# Reading a nanobody interface on a Bacillaceae methyltransferase

The surface this nanobody covers on a Bacillaceae methyltransferase is largely helical, with hydrophobic side chains beside an acidic patch and loops and strands at the edges.

Target sequence: MAEKNYDKQLNIETGPERNIKPFLNYYPYEPTPYPVLEQLAKNIELKPSDHVVDYGCGKGRLLFYLNAVFGVNARGIEMDDHLYFLAEKNRLHYLQHRPKSKYQIQFFCMHAEKYIVQPIDNKFYFFNPFSVPIFIKVFNNIMESLEQFDREVDLIFYYPSIEYLSFLENRTIFQLTKEIKIEGEFEHNPNERILIYSYR

Starting nanobody: EVQLVESGGGLVQAGGSLRLFCAASGFTFSDYWAAWLRQAPGKRREWVALIFRSGRTNYADSVKDRFTISRDNAKNTVSLQMNSLKPEDTAIYFCARLGDNYELLWGQGTQVTVSS

Predicted complex (target, then binder):
Amino acid sequence: MAEKNYDKQLNIETGPERNIKPFLNYYPYEPTPYPVLEQLAKNIELKPSDHVVDYGCGKGRLLFYLNAVFGVNARGIEMDDHLYFLAEKNRLHYLQHRPKSKYQIQFFCMHAEKYIVQPIDNKFYFFNPFSVPIFIKVFNNIMESLEQFDREVDLIFYYPSIEYLSFLENRTIFQLTKEIKIEGEFEHNPNERILIYSYR
Amino acid sequence: EVQLVESGGGLVQAGGSLRLFCAASGFTFSDYWAAWLRQAPGKRREWVALIFRSGRTNYADSVKDRFTISRDNAKNTVSLQMNSLKPEDTAIYFCARLGDNYELLWGQGTQVTVSS
């Protein structure tokens, strides 16, 4: 019920998909639940000047939601061409009611580790999209960008894996700066949380 | 053989300074990002400072403006200048090289003890 109401408000369709071709080290399509996005929005401060990258963006739900709430610029990276096509279709429908967002939301059909981090990208979102070896390559692209263009960034993880956390804590300078426990879910599943790791 | 050797640790009073050194052998240190980490008794190892190949640096909030990581490519060394030391800086300090896939090569560490 709540899922369909939010999709309608945003003029998008982000329901489940079948027959998505599996790829080694990439995990299946699953959108961030809208109740989780609500709690993210309540506990994070984003500005229109922020540039959000969603790794494994699927049909684009997170990026449309954050653009609607905060006016952020958004880049969605999705390797599956069917999901990418559906994200672009959603973008056209979303823009019917929001023409001023026309240049704020872009989708790219590519493997996440091949995305060239842009100098203005400063918020990076992960909903368990791929295995740690792929994440490390993505992380290295972020670090190489930070070496070239010094700036503050946040890595935002919904449903974080133990392997991601072990890597961040043991092998990187990034620091945990926020934990958002998903109300009503965290009590039964400790993975139902959002962690924010920051480079300052 | 490829290795890192830390030195320069010791006992110092709060408010004092120390300089740590890290000598690399068997590889060219300037080809890699380098870091200092530390581990206090009973605590997990934590990152302190990072120096990129470009020479640009980043620091943990707890040491920012007090510690300075630097690199001497001619001597194949990385160092950590530690000023305004506090008792909570007491730890074993490790130098690290960041390799492919962020695999760390580190040394045996050097003890820093800050007395009150």

All structures and binding outcomes here are computed, not measured. Numbering is sequential along each chain and follows no antibody scheme.

The nanobody's CDR1 and CDR2 loops gather around target Glu147, while CDR3 reaches target Asn140 and Arg171. Each variant mutates the incumbent, the best nanobody so far. Residues belong to the nanobody unless marked as the target's.

## CDR2 and the neighboring aromatics

Problem: Leu50 grazes target Met143 and Ile173, while Ser54 and Arg56 hydrogen-bond to target Glu147. Assume p.Leu50Val/p.Ser54Arg/p.Arg56Leu is introduced. Is binding predicted to drop?

Solution: Yes, sharply, and no reliable pose emerges. Disrupted bonding around target Glu147 may contribute.

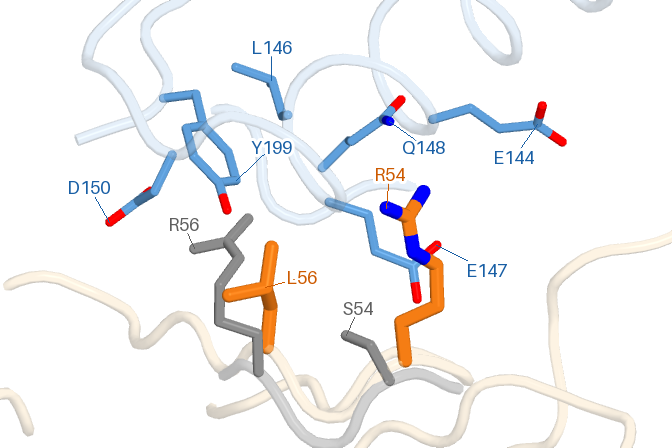
Mutations p.Ser54Arg/p.Arg56Leu near target Glu147 and Asp150, with old side chains gray, new ones orange and target residues blue. Dashes in these pictures mark polar contacts in a single prediction; some don't hold up in repeat predictions, and the text doesn't count them.

Problem: Trp33 and Phe52 rest against target Met143 and Glu147, and Tyr102 against target Phe139, Asn140 and Phe167. How does binding shift, if at all, with p.Trp33Tyr/p.Phe52Trp/p.Tyr102Phe?

Solution: Predicted binding shifts far downward. Trp52 adds target Leu146 and Tyr199, but Tyr33 lacks tryptophan's hydrogen bond to target Glu147, and Phe102 touches only target Ile136. The losses apparently outweigh the gain.

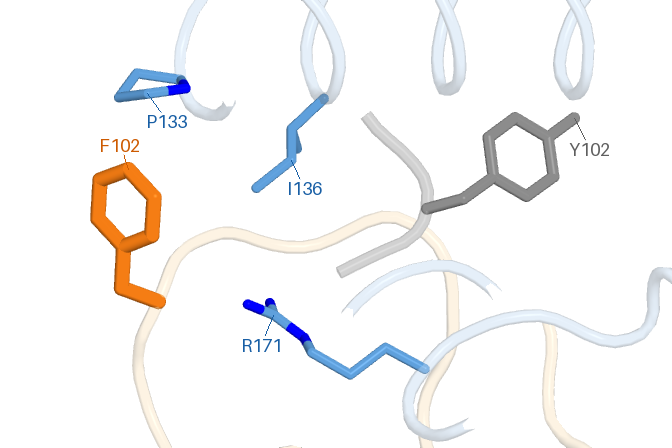
Mutation p.Tyr102Phe with target Pro133, Ile136 and Arg171.

Problem: Arg53, Ser54 and Arg56 all hydrogen-bond to target Glu147. Predict the consequence of p.Arg53Trp/p.Ser54Gln/p.Arg56Ile for engagement.

Solution: Probably much weaker engagement, with no settled pose. Removing arginines plausibly spoils the charge match with this acidic patch.

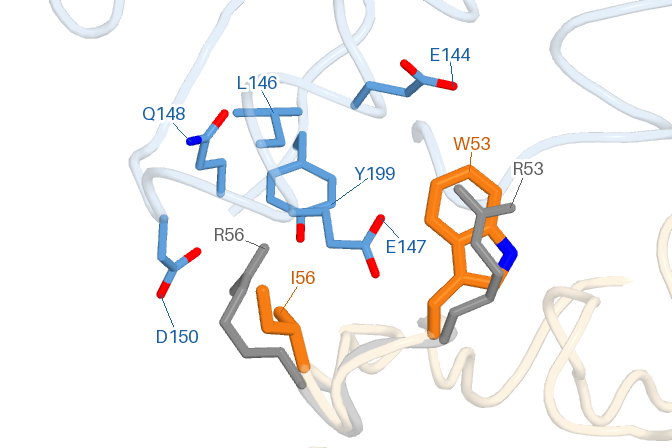
Mutations p.Arg53Trp/p.Arg56Ile with target Glu144, Glu147 and Asp150.

## The CDR3 tip

Problem: Tyr59 brushes target Ile173, Asn101's backbone bonds to target Arg171, and Tyr102 meets target Phe139 and Phe167. Given p.Tyr59Phe/p.Asn101Ser/p.Tyr102Asn, is binding predicted to drop?

Solution: Yes, steeply, leaving the placement uncertain. Lost aromatic packing at 102 is a possible cause.

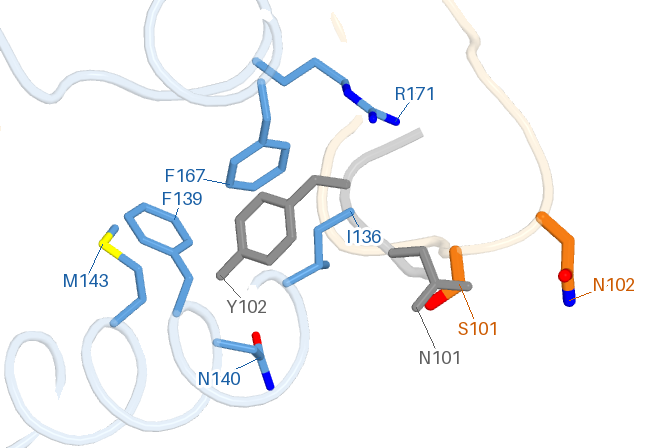
Mutations p.Asn101Ser/p.Tyr102Asn with target Phe139, Asn140 and Arg171.

Problem: Phe52 contacts target Met143, while Asn101 and Tyr102 bond to target Arg171 and Asn140, respectively. Does binding shift with p.Phe52Tyr/p.Asn101Thr/p.Tyr102Trp?

Solution: It shifts far downward in the prediction, with no dependable pose. Keeping 52 and 102 aromatic seems insufficient here.

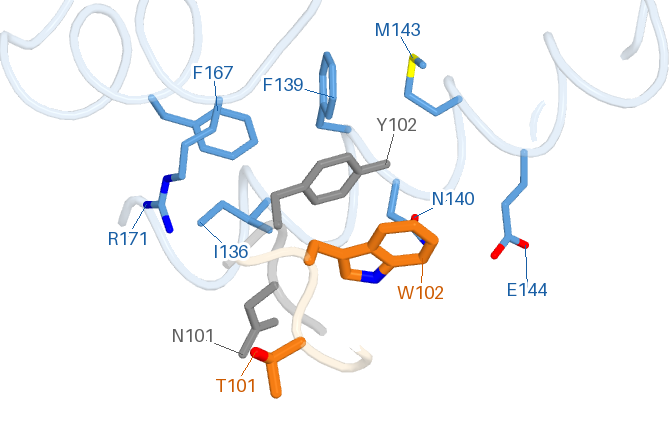
Mutations p.Asn101Thr/p.Tyr102Trp with target Phe139, Asn140 and Phe167.

Problem: Tyr102 lies against target Phe139 and Phe167 and hydrogen-bonds to target Asn140. Predict the consequence of p.Tyr102Gly alone.

Solution: Probably much weaker engagement, and no convincing complex. Glycine removes the ring and loosens the backbone, likely costing CDR3 an anchor.

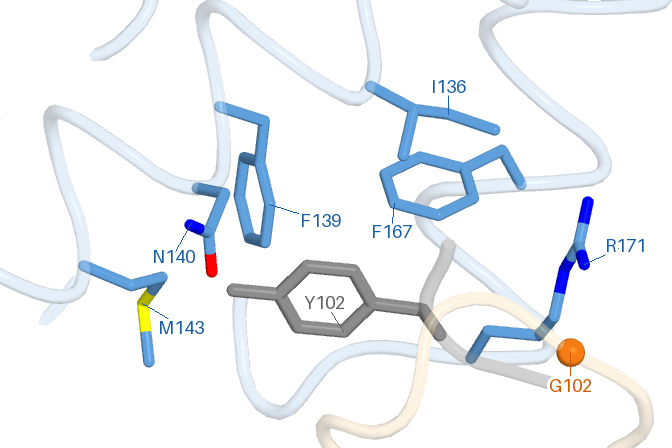
Mutation p.Tyr102Gly with target Phe139, Asn140 and Phe167.

## Across CDR2 and CDR3

Problem: Ser54 and Arg56 bond to target Glu147, and Asn101 to target Arg171. Assume p.Ser54Asp/p.Arg56His/p.Asn101Leu is introduced. Does predicted binding drop?

Solution: Yes, greatly, and the pose is unresolved. Adding an acid while removing arginine may create repulsion from the target's carboxylates.

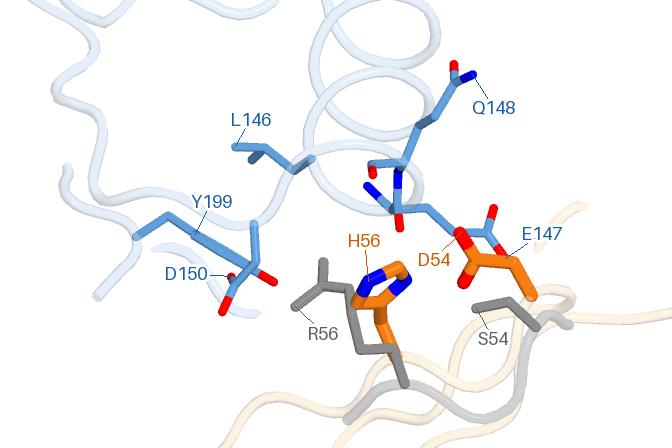
Mutations p.Ser54Asp/p.Arg56His with target Glu147 and Asp150.

Problem: Leu50 only skims target Met143 and Ile173. How, if at all, does p.Leu50Glu shift binding?

Solution: Modelled binding shifts far downward, without a trustworthy pose. Burying a charge beside those hydrophobic residues is probably costly.

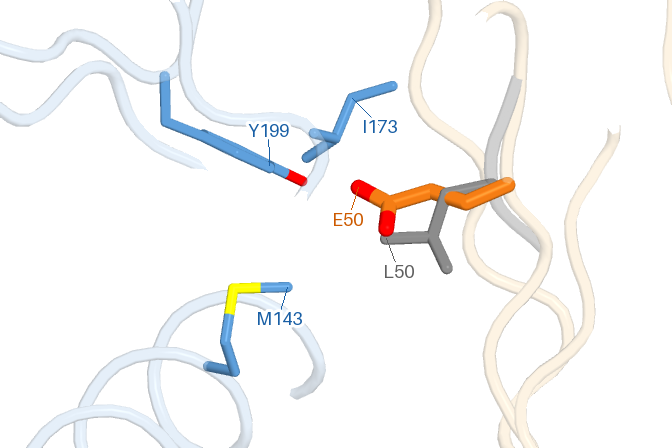
Mutation p.Leu50Glu with target Met143, Ile173 and Tyr199.

Problem: Phe52 touches target Met143, Tyr102 target Phe139 and Asn140, and Leu104 target Arg171. Predict the effect of p.Phe52Trp/p.Tyr102Phe/p.Leu104Ala.

Solution: Probably weaker engagement. Trp52 again adds target Leu146 and Tyr199, and Ala104 still meets target Arg171, but Phe102 makes no lasting contact. Tyrosine's hydroxyl may help seat the ring.

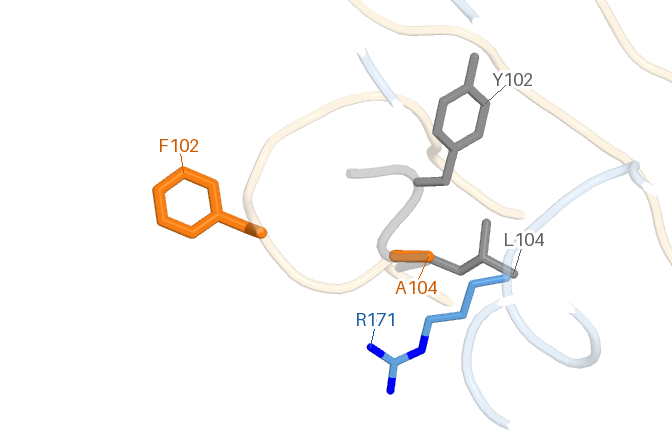
Mutations p.Tyr102Phe/p.Leu104Ala with target Arg171.

Problem: Asp100 has no consistent contact with the target. Suppose p.Asp100Lys is introduced. Is binding predicted to drop?

Solution: No, it is predicted to rise, and this variant becomes the incumbent. Lys100 makes no lasting contact either, so the effect looks indirect, perhaps through charge or loop shape. Target Asn140 gains packing from Trp33 and a hydrogen bond from Tyr102's backbone, while Arg44 loses its bond to target Asn170.

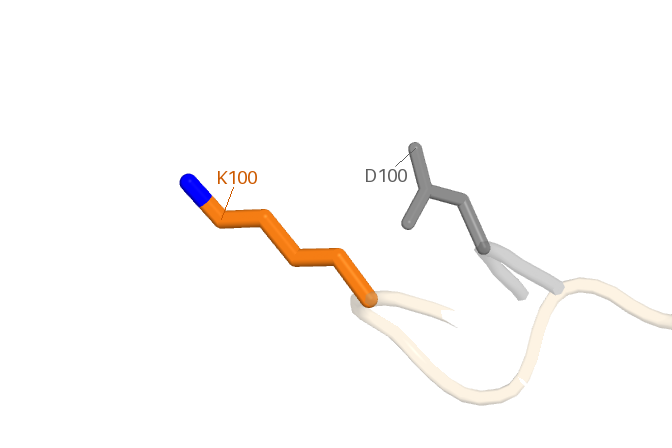
Mutation p.Asp100Lys, with no target residue close enough to draw.

## Side chains along the target helix

Problem: With Lys100 carried forward, Trp33 lies along target Asn140, Met143, Glu144 and Glu147. Leu50 grazes target Ile173, and Leu104 meets target Arg171. Does p.Trp33Tyr/p.Leu50Met/p.Leu104Phe shift binding?

Solution: Predicted binding shifts far downward. Without a reliable pose, contacts cannot explain why.

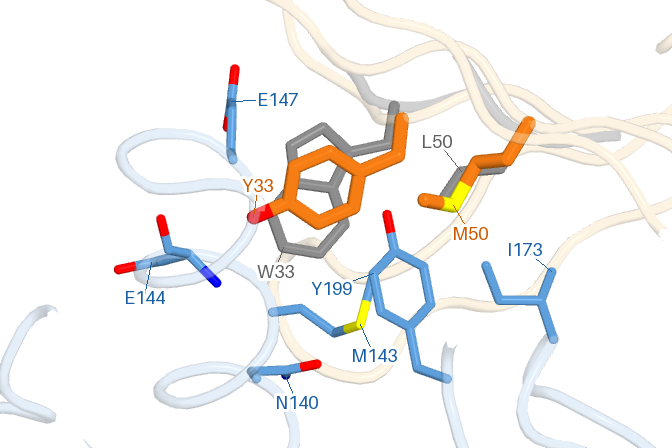
Mutations p.Trp33Tyr/p.Leu50Met with target Met143, Glu147 and Ile173.

Problem: Phe52 now also touches target Leu146, Arg56 pairs with target Asp150, and Tyr102 bonds to target Asn140 and Arg171. Predict the consequence of p.Phe52Leu/p.Arg56Ile/p.Tyr102His.

Solution: Probably much weaker engagement, with no clear placement. Packing and charge pairing may suffer together.

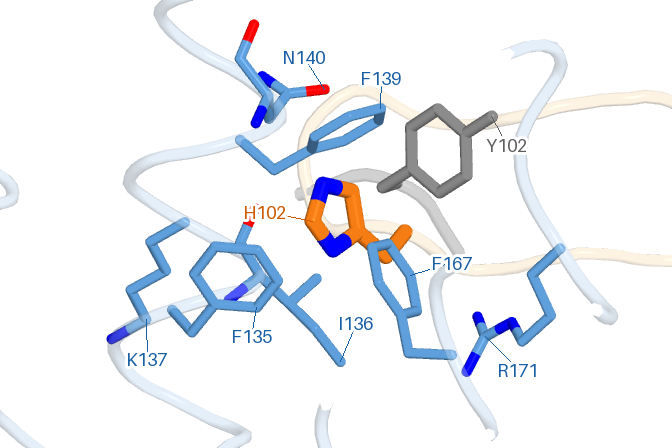
Mutation p.Tyr102His with target Phe139, Asn140 and Arg171.

Problem: Tyr102 nestles against target Phe139, Phe167 and Thr172 and bonds to target Arg171's backbone. Given p.Tyr102Val, is binding predicted to drop?

Solution: Yes, heavily, with no credible pose. Valine is hydrophobic, but presumably cannot replace tyrosine's reach and hydroxyl.

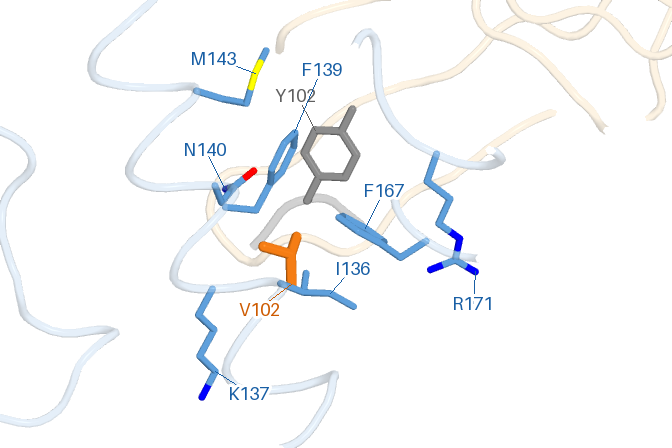
Mutation p.Tyr102Val with target Phe139, Phe167 and Arg171.

Problem: Trp33 covers target Met143 and hydrogen-bonds to target Glu147. How does binding shift, if at all, with p.Trp33Tyr alone?

Solution: Computed binding shifts far downward, and the pose is uncertain. Tyrosine probably cannot reproduce both the indole's broad face and its hydrogen-bond geometry.

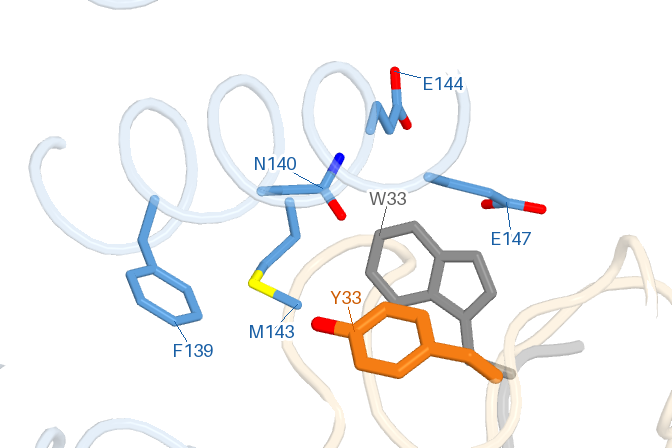
Mutation p.Trp33Tyr with target Asn140, Met143 and Glu147.

Problem: Phe52 presses against target Met143, Leu146 and Glu147. Predict the consequence of p.Phe52Val.

Solution: Probably much weaker engagement, with no well-defined complex. The short side chain likely leaves this patch unfilled.

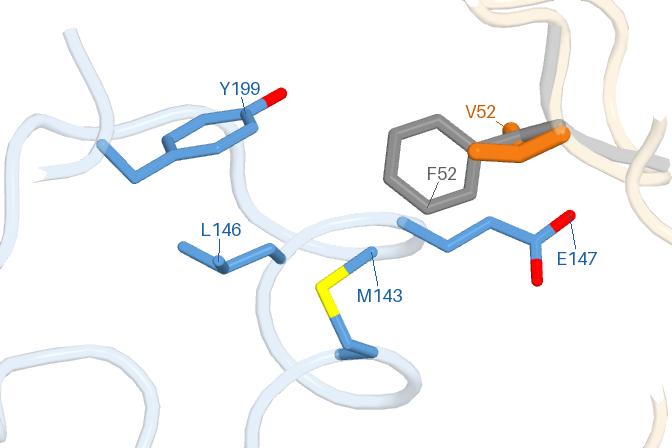
Mutation p.Phe52Val with target Met143, Leu146 and Glu147.

Problem: Arg56 forms a salt bridge with target Asp150 and bonds to the backbone of target Leu146 and Glu147. Assume p.Arg56Trp is introduced. Does predicted binding drop?

Solution: Yes, sharply, and no pose is dependable. Tryptophan's bulk seems a poor substitute for arginine's charge and hydrogen-bond donors.

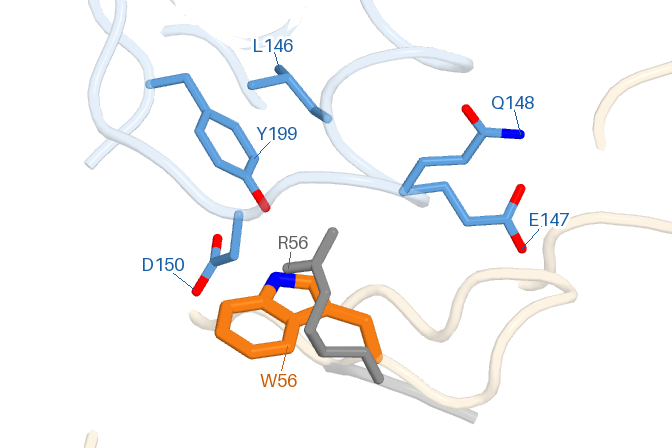
Mutation p.Arg56Trp with target Leu146, Glu147 and Asp150.

Problem: Phe52 and Ser54 both contact target Glu147, while Asn101 leans on target Lys137. Does binding shift with p.Phe52Trp/p.Ser54Glu/p.Asn101Ser?

Solution: It is predicted to shift far downward. Trp52 reaches target Tyr199, but Ser101 merely brushes target Asn140, and Glu54 puts negative charge beside target Glu147. Repulsion is a likely contributor.

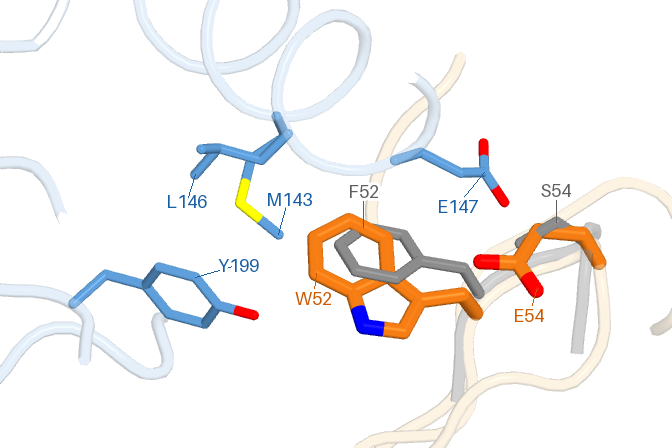
Mutations p.Phe52Trp/p.Ser54Glu with target Glu147 and Tyr199.

Problem: Leu50 grazes target Met143 and Ile173, Phe52 covers target Met143, Leu146 and Glu147, and Leu98 has no regular target partner. Predict the consequence of p.Leu50Phe/p.Phe52Trp/p.Leu98Phe.

Solution: Probably much stronger engagement, making this the incumbent. Phe50 settles against target Met143 and Ile173, Trp52 adds target Ile173 and Tyr199, and Phe98 just reaches target Arg171. Ser54 gains a hydrogen bond to target Glu147, although Trp33, Arg44 and Trp47 each lose some packing. The larger rings plausibly fill the hydrophobic patch better, but no mutation can be credited alone.

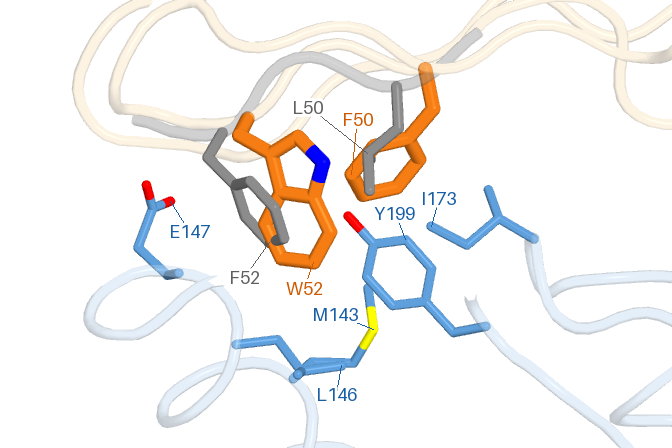
Mutations p.Leu50Phe/p.Phe52Trp with target Met143, Ile173 and Tyr199.

## The whole interface

The best design overall carries p.Leu50Phe/p.Phe52Trp/p.Leu98Phe/p.Asp100Lys. Its interface is modelled with confidence, and it is predicted to bind far better than the start.

Final nanobody: EVQLVESGGGLVQAGGSLRLFCAASGFTFSDYWAAWLRQAPGKRREWVAFIWRSGRTNYADSVKDRFTISRDNAKNTVSLQMNSLKPEDTAIYFCARFGKNYELLWGQGTQVTVSS

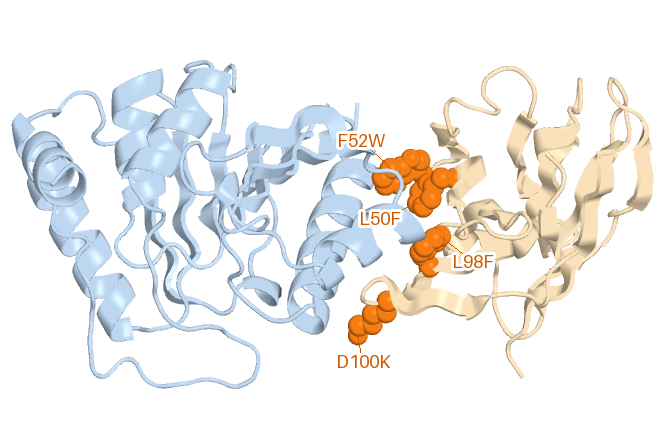
The final complex, with the target pale blue, the nanobody pale orange and side chains that differ from the start as orange spheres.

The predictions favor large aromatics at 50 and 52 over the patch formed by target Met143, Leu146, Ile173 and Tyr199, accompanied by Phe98. They prefer lysine to aspartate at 100. Trp33 and Tyr102 appear to be anchors that combine packing with hydrogen bonds, while Arg53, Ser54 and Arg56 suit the acidic stretch of target Glu144, Glu147 and Asp150.

They argue against acids at 50 or, less directly, 54, against shrinking 52, and against replacing Trp33, Arg56 or Tyr102. Even Trp52 appears in an improved variant only when those surrounding contacts are kept, so the favored approach is to add packing while preserving the polar network.